The target is an ABM domain-containing protein from Marinococcus.

Target sequence: MTVTIKAFLQAEPGKEEALKAELKKALPPSREEAGCIEYVLYESEAQDGVFIFSEKWEDEEAVQQHIQTEHYQAYRKNTEDLVVSREVYKLQSVE

Starting minibinder sequence: DEEVLRRLQELAEEWSYAGYSEEQLRKLIRKLRRLIQMLREELAKGGEGSPRAIIRLIRLIIMLLREIIRAIIVVWVQKQQQ

Co-folded model of the target and the binder:
């Protein structure tokens, strides 16, 4: 069963562009993972420093493999001091 | 209260990708303390403080508290499973 993930990130004040740059680095290598169906980064036009990852993975094993990659671990480490909050939802579609 | 435990386990599963641990929870609490100090400093300016900065800091503190609550639930559920 596919796994849908939404991750909402709020930047530290003054760190909005630095956060965006780090989040963008995760896009190409995540999209290249065999189990990745979708990996998209959105930004809010109205709320400075709000970013959203929208992800879809083939199964839970694919998600577990993703979190073990060097590019995932680098993104988490490099953004730790750039974010105020990171809210992650593991979701199932209504239909 | 089996229904409450069951609901907490469901919430922890929904948030399981977040990667919360006791260490991550401590880091979130340190961030909260820093934001509260920033708010206290802005309020200490009295009438010369920036209302926009105060409102932004309050919003950020609320968002961080929401994440801390999620992290507490996830860490607590993890401990029940050990």
């Amino acid at each position: 069963m596919t796994v849908t993930i939404k991750a909402f990130l709020q930047a530290e004040p003054g760190k909005e562009e630095a956060l965006k740059a780090e989040l963008k680095k995760a896009l190409p290598p995540s999209r290249e993972e065999a189990g990745c169906i979708e990996y998209v980064l959105y930004e809010s036009e109205a709320q400075d420093g709000v970013f959203i990852f929208s992800e879809k993975w083939e199964d839970e094993e694919a998600v577990q493999q993703h979190i073990q990659t060097e590019h995932y671990q680098a993104y988490r480490k490099n953004t730790e001091d750039l974010v105020v909050s990171r809210e992650v939802y593991k979701l199932q579609s209504v239909e | 209260d089996e229904e409450v435990l069951r609901r907490l386990q469901e919430l922890a599963e929904e948030w399981s990708y977040a990667g919360y641990s006791e260490e991550q929870l401590r880091k979130l609490i340190r961030k909260l303390r820093r934001l509260i100090q920033m708010l206290r400093e802005e309020l200490a300016k009295g009438g010369e403080g920036s209302p926009r900065a105060i409102i932004r800091l309050i919003r950020l503190i609320i968002m961080l508290l929401r994440e801390i609550i999620r992290a507490i639930i996830v860490v607590w559920v993890q401990k029940q499973q050990q």

All structures and binding outcomes here are computed predictions, not measurements.

The first mutant swaps the binder's Tyr17 to Leu, in a loop where the tyrosine rests against target Ile5, Val63 and Ile67. With this swap in place, the binder is predicted to bind about the same, so the starting design remains the incumbent, the best so far. Leucine keeps those contacts and reaches target Val88 and Lys90, but binder Ala18 loses its hold, which may cancel the gain.

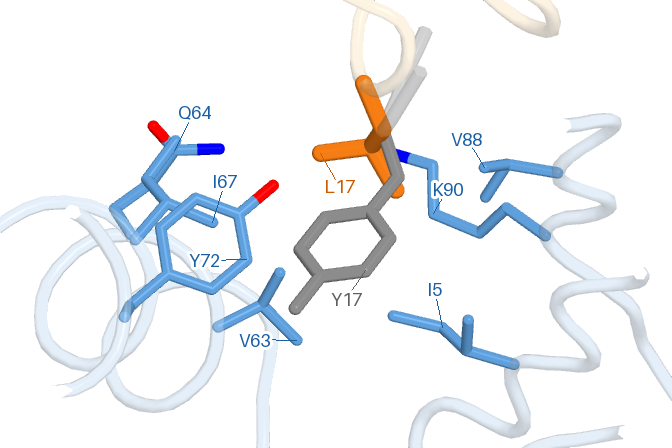
Tyr17 (gray) to Leu (orange), with target residues in blue, including Ile5, Val63 and Ile67. Only one of the repeated predictions is pictured each time, with dashes for its possible hydrogen bonds; the text follows the consensus of the predictions, so the two can differ.

The next mutant combines Glu13 to Ala and Glu14 to Asp in helix 1 with Arg56 to Lys and Arg59 to Ile in helix 3. Glu13 forms a salt bridge with target Lys90, Glu14 meets target Tyr89 and the Lys90 backbone, Arg56 pairs with target Glu16, and Arg59 has no steady partner. In the model, these swaps neither help nor hurt binding. Lys56 preserves its salt bridge, while binder positions 13 to 15 let go and Tyr17 gains a hydrogen bond to target Lys90. The helix 1 contacts seem replaceable.

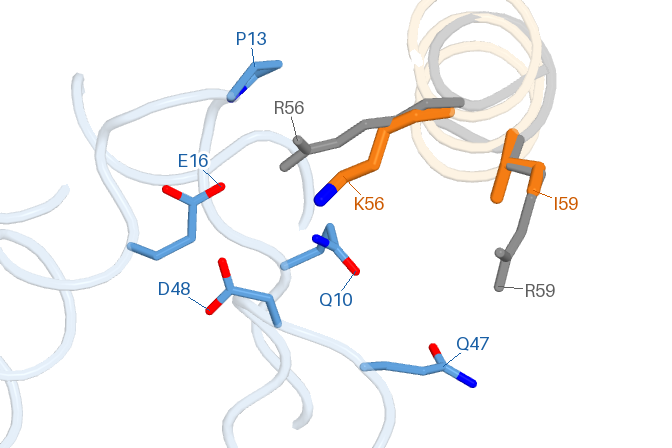
Arg56 to Lys and Arg59 to Ile, with target Pro13, Glu16 and Asp48.

Glu13 to Asn alone removes the charge that pairs with target Lys90. Predicted engagement of the target persists essentially unchanged. Asparagine only grazes that lysine, suggesting the salt bridge contributes little.

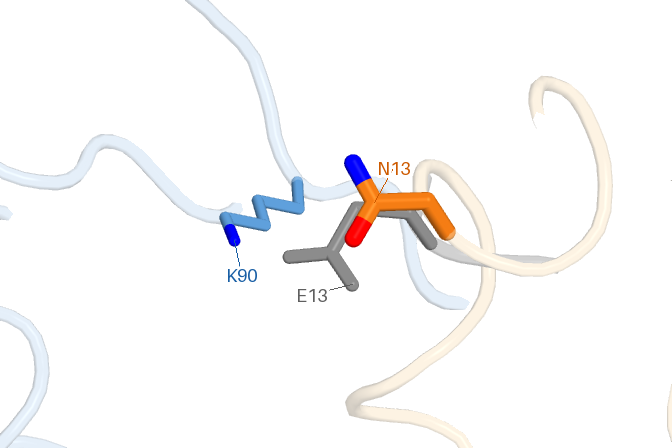
Glu13 to Asn, with target Lys90.

Leu64 to Phe enlarges a helix 3 side chain that sits against target Val84. Relative to the incumbent, it sharply lowers predicted affinity. The model cannot place this mutant reliably, but the ring may be too bulky for the space leucine fills.

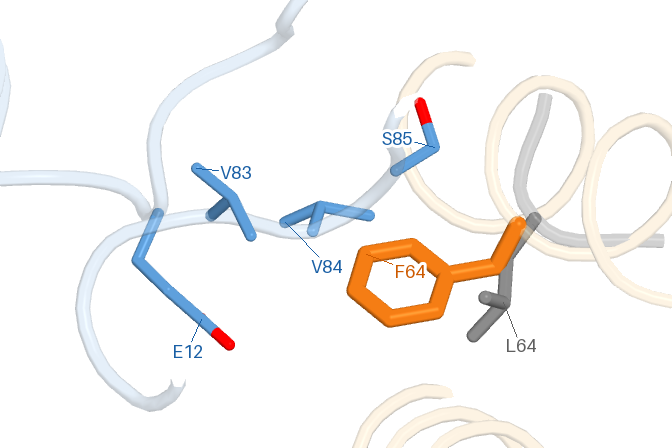
Leu64 to Phe, overlaid on the incumbent's pose, with target Val83, Val84 and Ser85.

Glu13 to Arg and Glu14 to Tyr come together with Arg66 to Ser and Arg70 to Ser. The glutamates meet the target around Tyr89 and Lys90. Both helix 3 arginines form salt bridges with target Glu87, and Arg70 also hydrogen bonds to target Tyr89. With these swaps, the binder is expected to bind worse, and its placement is uncertain. Removing both partners of Glu87 could be costly, though no swap is isolated.

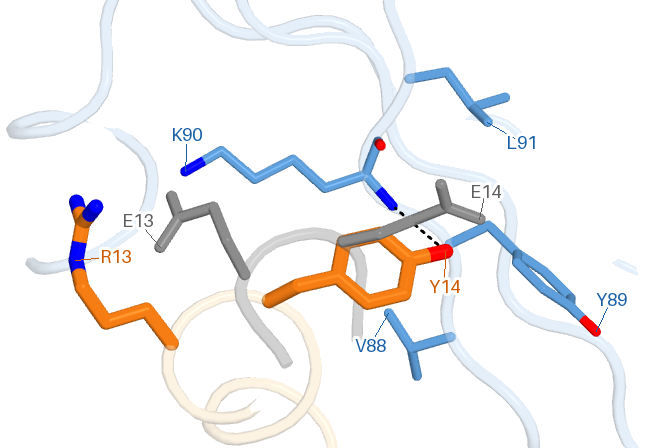
Glu14 to Tyr and Glu13 to Arg, with target Val88 through Leu91.

Glu67 to Leu replaces a helix 3 residue that lies along target Ser85 and Arg86 and hydrogen bonds to the Arg86 backbone. The swap hurts modelled binding. No dependable complex emerges, but leucine's side chain cannot accept a hydrogen bond and may leave that backbone unsatisfied.

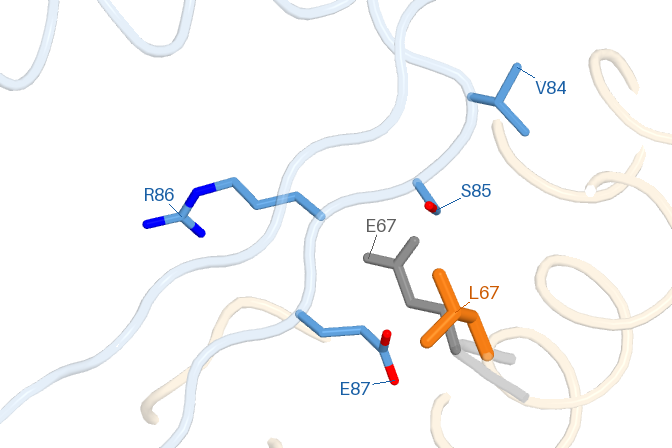
Glu67 to Leu, with target Val84 through Glu87.

Another mutant carries Tyr17 to Leu, Arg59 to Glu, Leu64 to Asn and Glu67 to Asp. Arg59 has no steady contact, while the other three meet the target's Ile5 patch, Val84 and Arg86 backbone, respectively. Computed engagement wanes, leaving the bound arrangement unclear. Since Leu17 is tolerated alone, suspicion falls mainly on the polar residue at 64 and the shorter acid at 67.

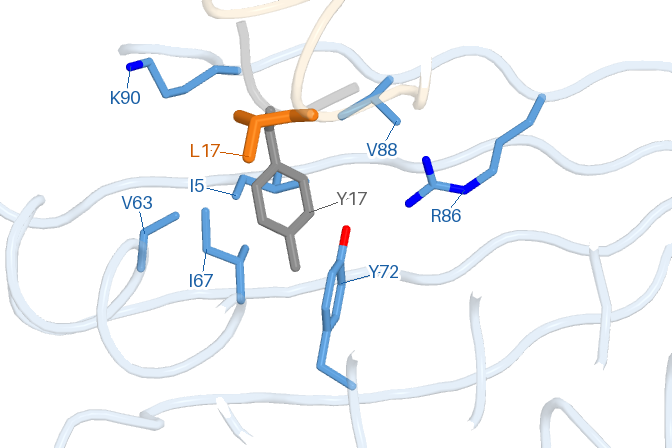
Tyr17 to Leu, with target Ile5, Val63, Ile67 and Val88.

Glu67 to Pro changes the partner of the target's Arg86 backbone on its own. Against the incumbent, it lowers predicted affinity. The complex is uncertain, but proline lacks the accepting carboxylate and may also distort helix 3.

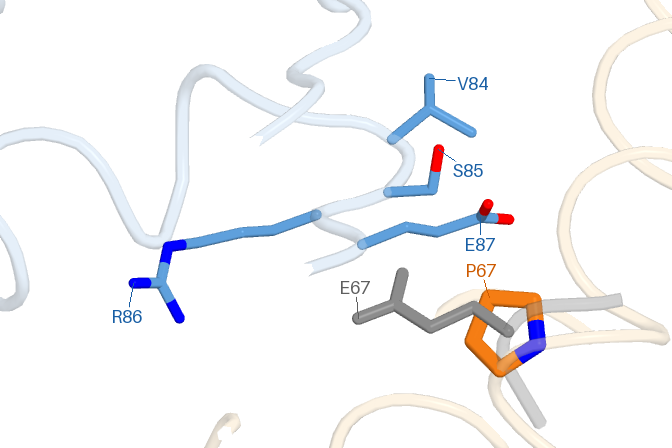
Glu67 to Pro, with target Ser85, Arg86 and Glu87.

Leu60 to Lys alters a helix 3 residue nestled among target Gln10, Pro13 and Val84. With lysine there, the binder is predicted to bind worse. The model settles on no clear arrangement, perhaps because burying a charge against proline and valine is costly.

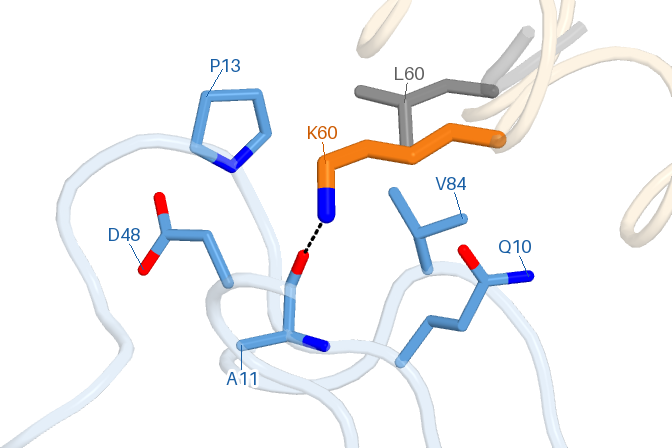
Leu60 to Lys, with target Gln10, Pro13 and Val84.

Lys31 to Glu reverses a charge in helix 2, where lysine hydrogen bonds to the backbone of target Glu80 and Val83. The swap badly hurts computed binding. There is no trustworthy structure to inspect, but backbone carbonyls need a donor, and glutamate would likely repel both them and the nearby target acids.

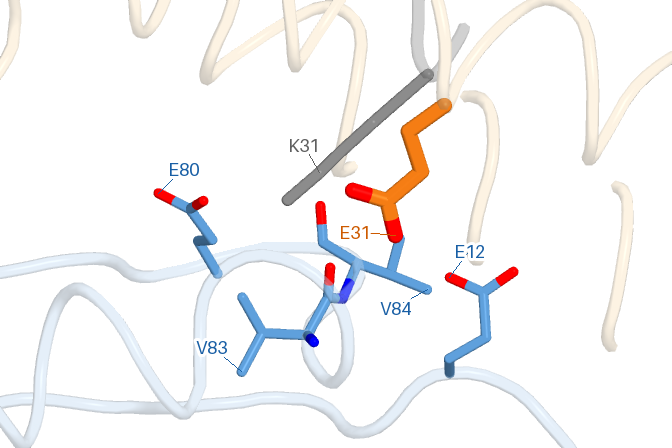
Lys31 to Glu, with target Glu12, Glu80, Val83 and Val84.

Glu67 to Lys reverses the charge beside target Ser85 and Arg86. Predicted engagement weakens, and the binder's position is unresolved. Leucine, proline and lysine differ widely, yet none has a side-chain acceptor, which points to the lost hydrogen bond as their shared problem.

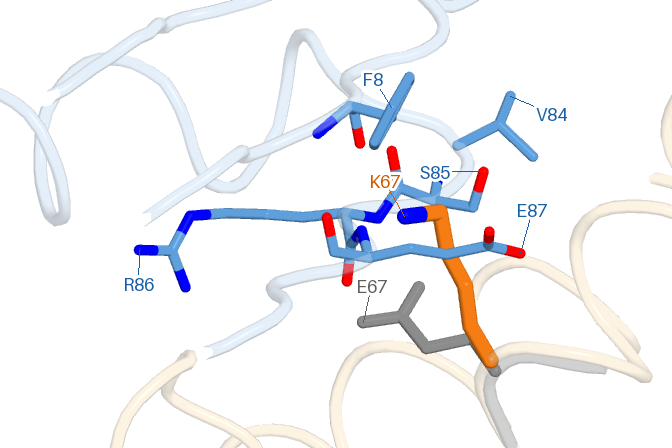
Glu67 to Lys, overlaid on the incumbent's pose, with target Ser85, Arg86 and Glu87.

The next mutant joins Glu14 to Ser, Tyr17 to Leu, Ala18 to Glu and Gln24 to Glu. Glu14 meets target Tyr89 and Lys90, Tyr17 covers the target's Ile5 patch, and loop residue Ala18 touches target Val88 and bonds through its backbone to target Arg86. Gln24, in helix 2, has no steady partner. Together the swaps raise predicted affinity, and all four pass into the new incumbent.

Leu17 extends across the patch to target Val88 and Lys90, and its backbone bonds to target Arg86. Glu18 hydrogen bonds to the target's Val88 backbone and, through its own backbone, to target Arg76. Meanwhile, binder positions 13 to 15 lose contacts, Arg70 loses its bond to target Tyr89, and Glu24 sits near the like-charged target Glu80. A better seated loop may outweigh these costs, though no single swap can be credited.

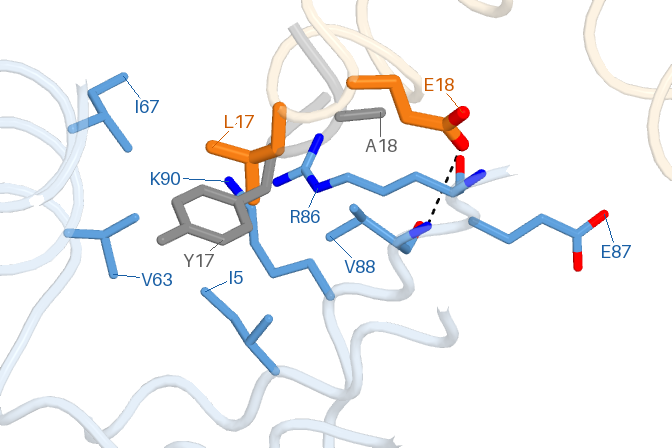
Tyr17 to Leu and Ala18 to Glu, with target Ile5, Val63, Arg86 and Val88.

Leu17 to Lys changes the loop residue now touching target Ile5, Val63, Ile67, Val88 and Lys90. With this swap, the binder is expected to bind far worse. Its placement is unreliable, probably because this largely hydrophobic patch accommodates tyrosine or leucine much more readily than a charge.

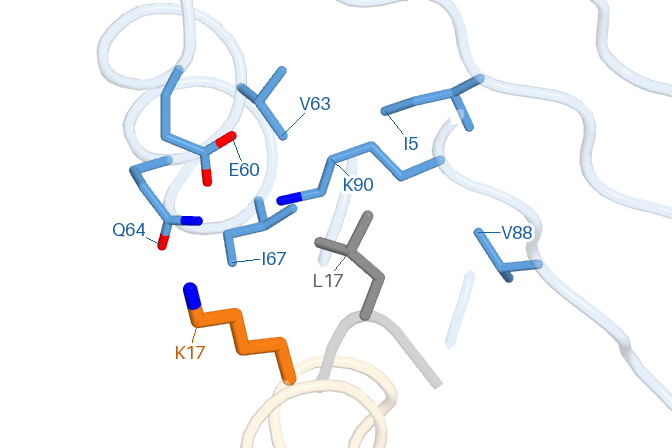
Leu17 to Lys, overlaid on the incumbent's pose, with target Ile5, Val63, Ile67 and Val88.

Arg56 to Leu, Leu60 to Phe, Glu67 to Asn and Arg70 to Lys all fall in helix 3. Arg56 meets target Glu16 and Asp48, Leu60 the surface around target Pro13, Glu67 the target's Arg86 backbone, and Arg70 target Glu87. The combination greatly hurts modelled binding and yields no convincing complex. A lost salt bridge at 56, crowding at 60 and altered bonding at 67 could each contribute.

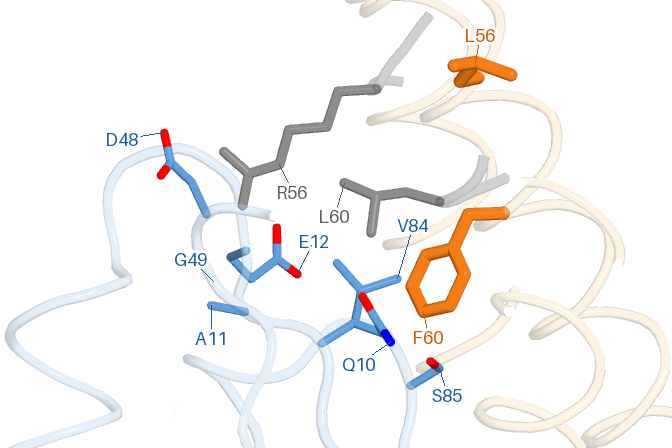
Arg56 to Leu and Leu60 to Phe, overlaid on the incumbent's pose, with target Gln10, Asp48 and Val84.

Leu17 to Met, Glu18 to Ser, Glu24 to Ser and Arg56 to Gly come next. Leu17 covers the hydrophobic patch, Glu18 holds target Arg76 and Val88, Glu24 lies near target Glu80, and Arg56 reaches target Glu16 and Asp48. Predicted engagement wanes. Met17 misses target Ile5 and Ile67, Ser18 only brushes the surface, and Ser24 and Gly56 make no lasting contact. Binder Met63 now meets target Gln10, while binder Glu67 nears the like-charged target Glu87. The looser loop and missing salt bridge probably outweigh any repulsion relieved at 24.

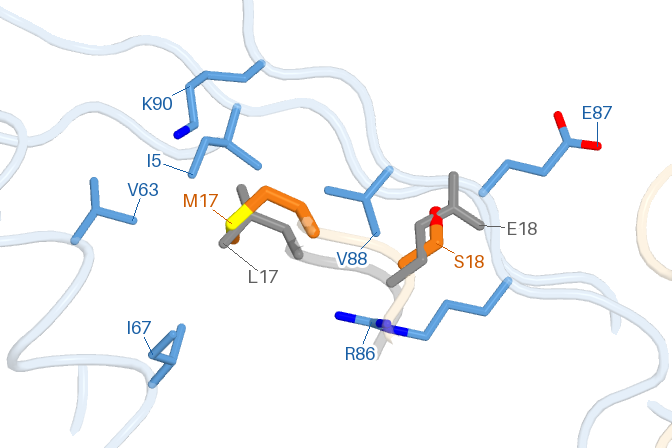
Leu17 to Met and Glu18 to Ser, with target Ile5, Val63, Ile67 and Val88.

Arg70 to Gln puts a neutral amide where arginine leans on target Glu87 and forms a salt bridge with it. Compared with the incumbent, it raises predicted affinity and is carried forward. Gln70 stays against Glu87 and hydrogen bonds to it. Binder Ser14 gains a backbone bond with target Lys90, and Glu18 bonds to target Tyr72, while the loop gives up its bonds to target Arg76, Arg86 and Val88. Binder Arg66 may supply enough charge for Glu87, and the benefit could lie partly in these wider adjustments.

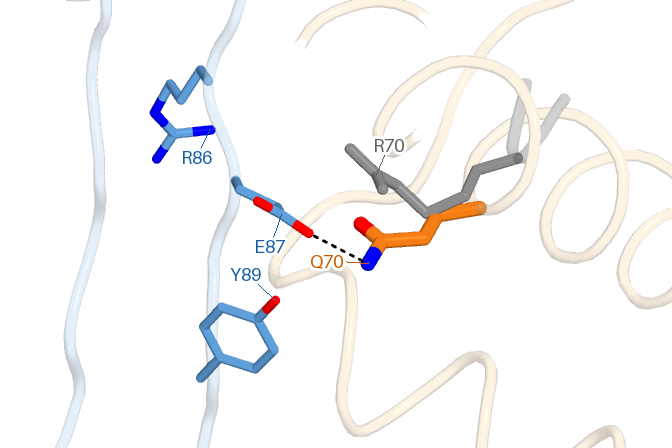
Arg70 to Gln, with target Arg86, Glu87 and Tyr89.

Arg34 to Tyr and Met38 to Val in helix 2 accompany Arg56 to Trp and Leu64 to Thr. The arginines pair with target Glu12 and Glu16, respectively, Met38 skims target Pro13, and Leu64 rests on target Val84 and Ser85. With these swaps in place, the binder is predicted to bind far worse and cannot be positioned with confidence. Losing the charge pairs along with hydrophobic bulk is a plausible cause, though the effects cannot be separated.

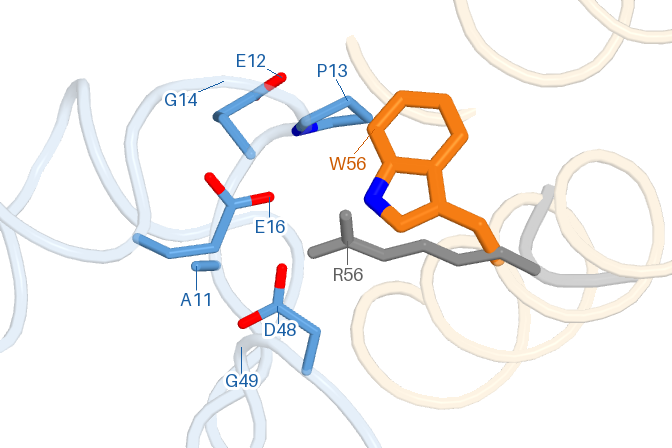
Arg56 to Trp, overlaid on the incumbent's pose, with target Glu12, Glu16 and Asp48.

Met63 to Ala trims a helix 3 side chain lying against target Gln10. The swap helps computed binding and joins the incumbent. Alanine makes only glancing contact. Binder Arg56 gains a hydrogen bond to the target's Ala11 backbone, and Gln70 shifts its bond from target Glu87 to Tyr89, while Arg66 loses its bond to that tyrosine and Leu64 leaves target Ser85. The small, helix-friendly residue may let the helix settle better, but the contacts alone do not explain the gain.

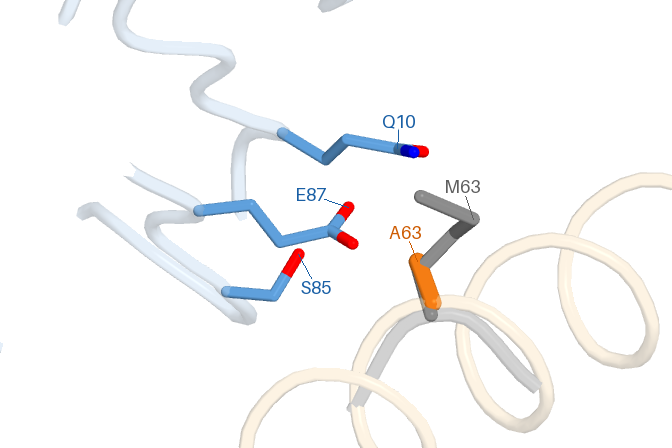
Met63 to Ala, with target Gln10, Ser85 and Glu87.

Another mutant combines Glu13 to Asp, Leu17 to Phe, Leu57 to Pro and Leu60 to Phe. Glu13 hardly reaches target Lys90, Leu17 touches target Ile5, Ile67 and Val88, Leu57 has no steady target contact, and Leu60 meets target Gln10, Pro13 and Val84. Predicted engagement falls steeply, with no reliable bound structure. Proline may disrupt helix 3 and Phe60 may crowd the interface. Phe17 seems less suspect, since tyrosine fits there in the starting design.

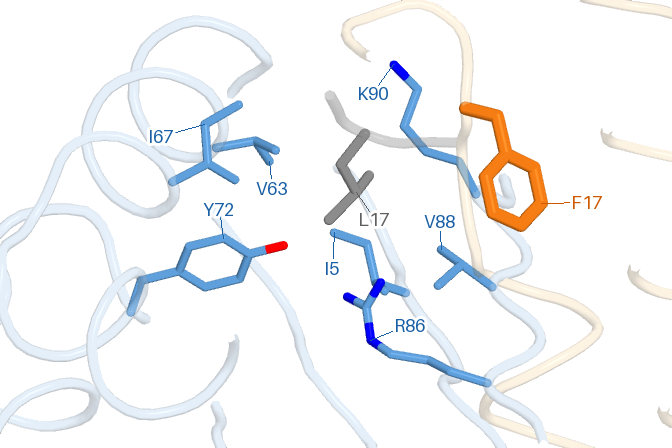
Leu17 to Phe, overlaid on the incumbent's pose, with target Ile5, Ile67 and Val88.

The best design overall carries Glu14 to Ser, Tyr17 to Leu, Ala18 to Glu, Gln24 to Glu, Met63 to Ala and Arg70 to Gln. It is predicted to bind far better than the start, with a confidently modelled interface.

Final sequence: DEEVLRRLQELAESWSLEGYSEEELRKLIRKLRRLIQMLREELAKGGEGSPRAIIRLIRLIIALLREIIQAIIVVWVQKQQQ

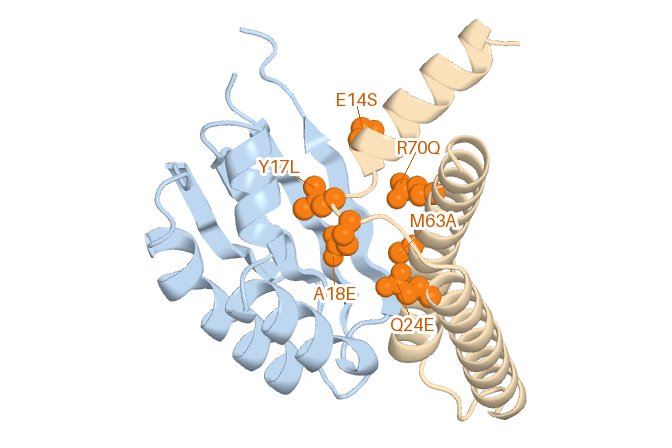
The final complex, with the target pale blue, the binder pale orange and the swapped side chains as orange spheres.

Against this target, the predictions favor leucines at binder positions 17, 60 and 64, the first covering target Ile5, Ile67 and Val88 and the others gathering around target Val84. They also favor partners for the target's backbone: a donor such as Lys31 for Val83 and Val84, and an acceptor such as Glu67 for Arg86.

Around these, the best model retains positive side chains at binder positions 27, 34, 56 and 66, facing target Glu80, Glu12, Glu16 and Glu87, and places binder Glu18 against target Tyr72 and Arg76, although none of these is tested alone. Small alanine is preferred to methionine at binder position 63 and neutral glutamine to arginine at 70, while the salt bridge from 13 appears optional. The predictions argue against lysine at 17 or 60, a bulky ring at 64, an acid at 31, and side chains at 67 that cannot accept a hydrogen bond.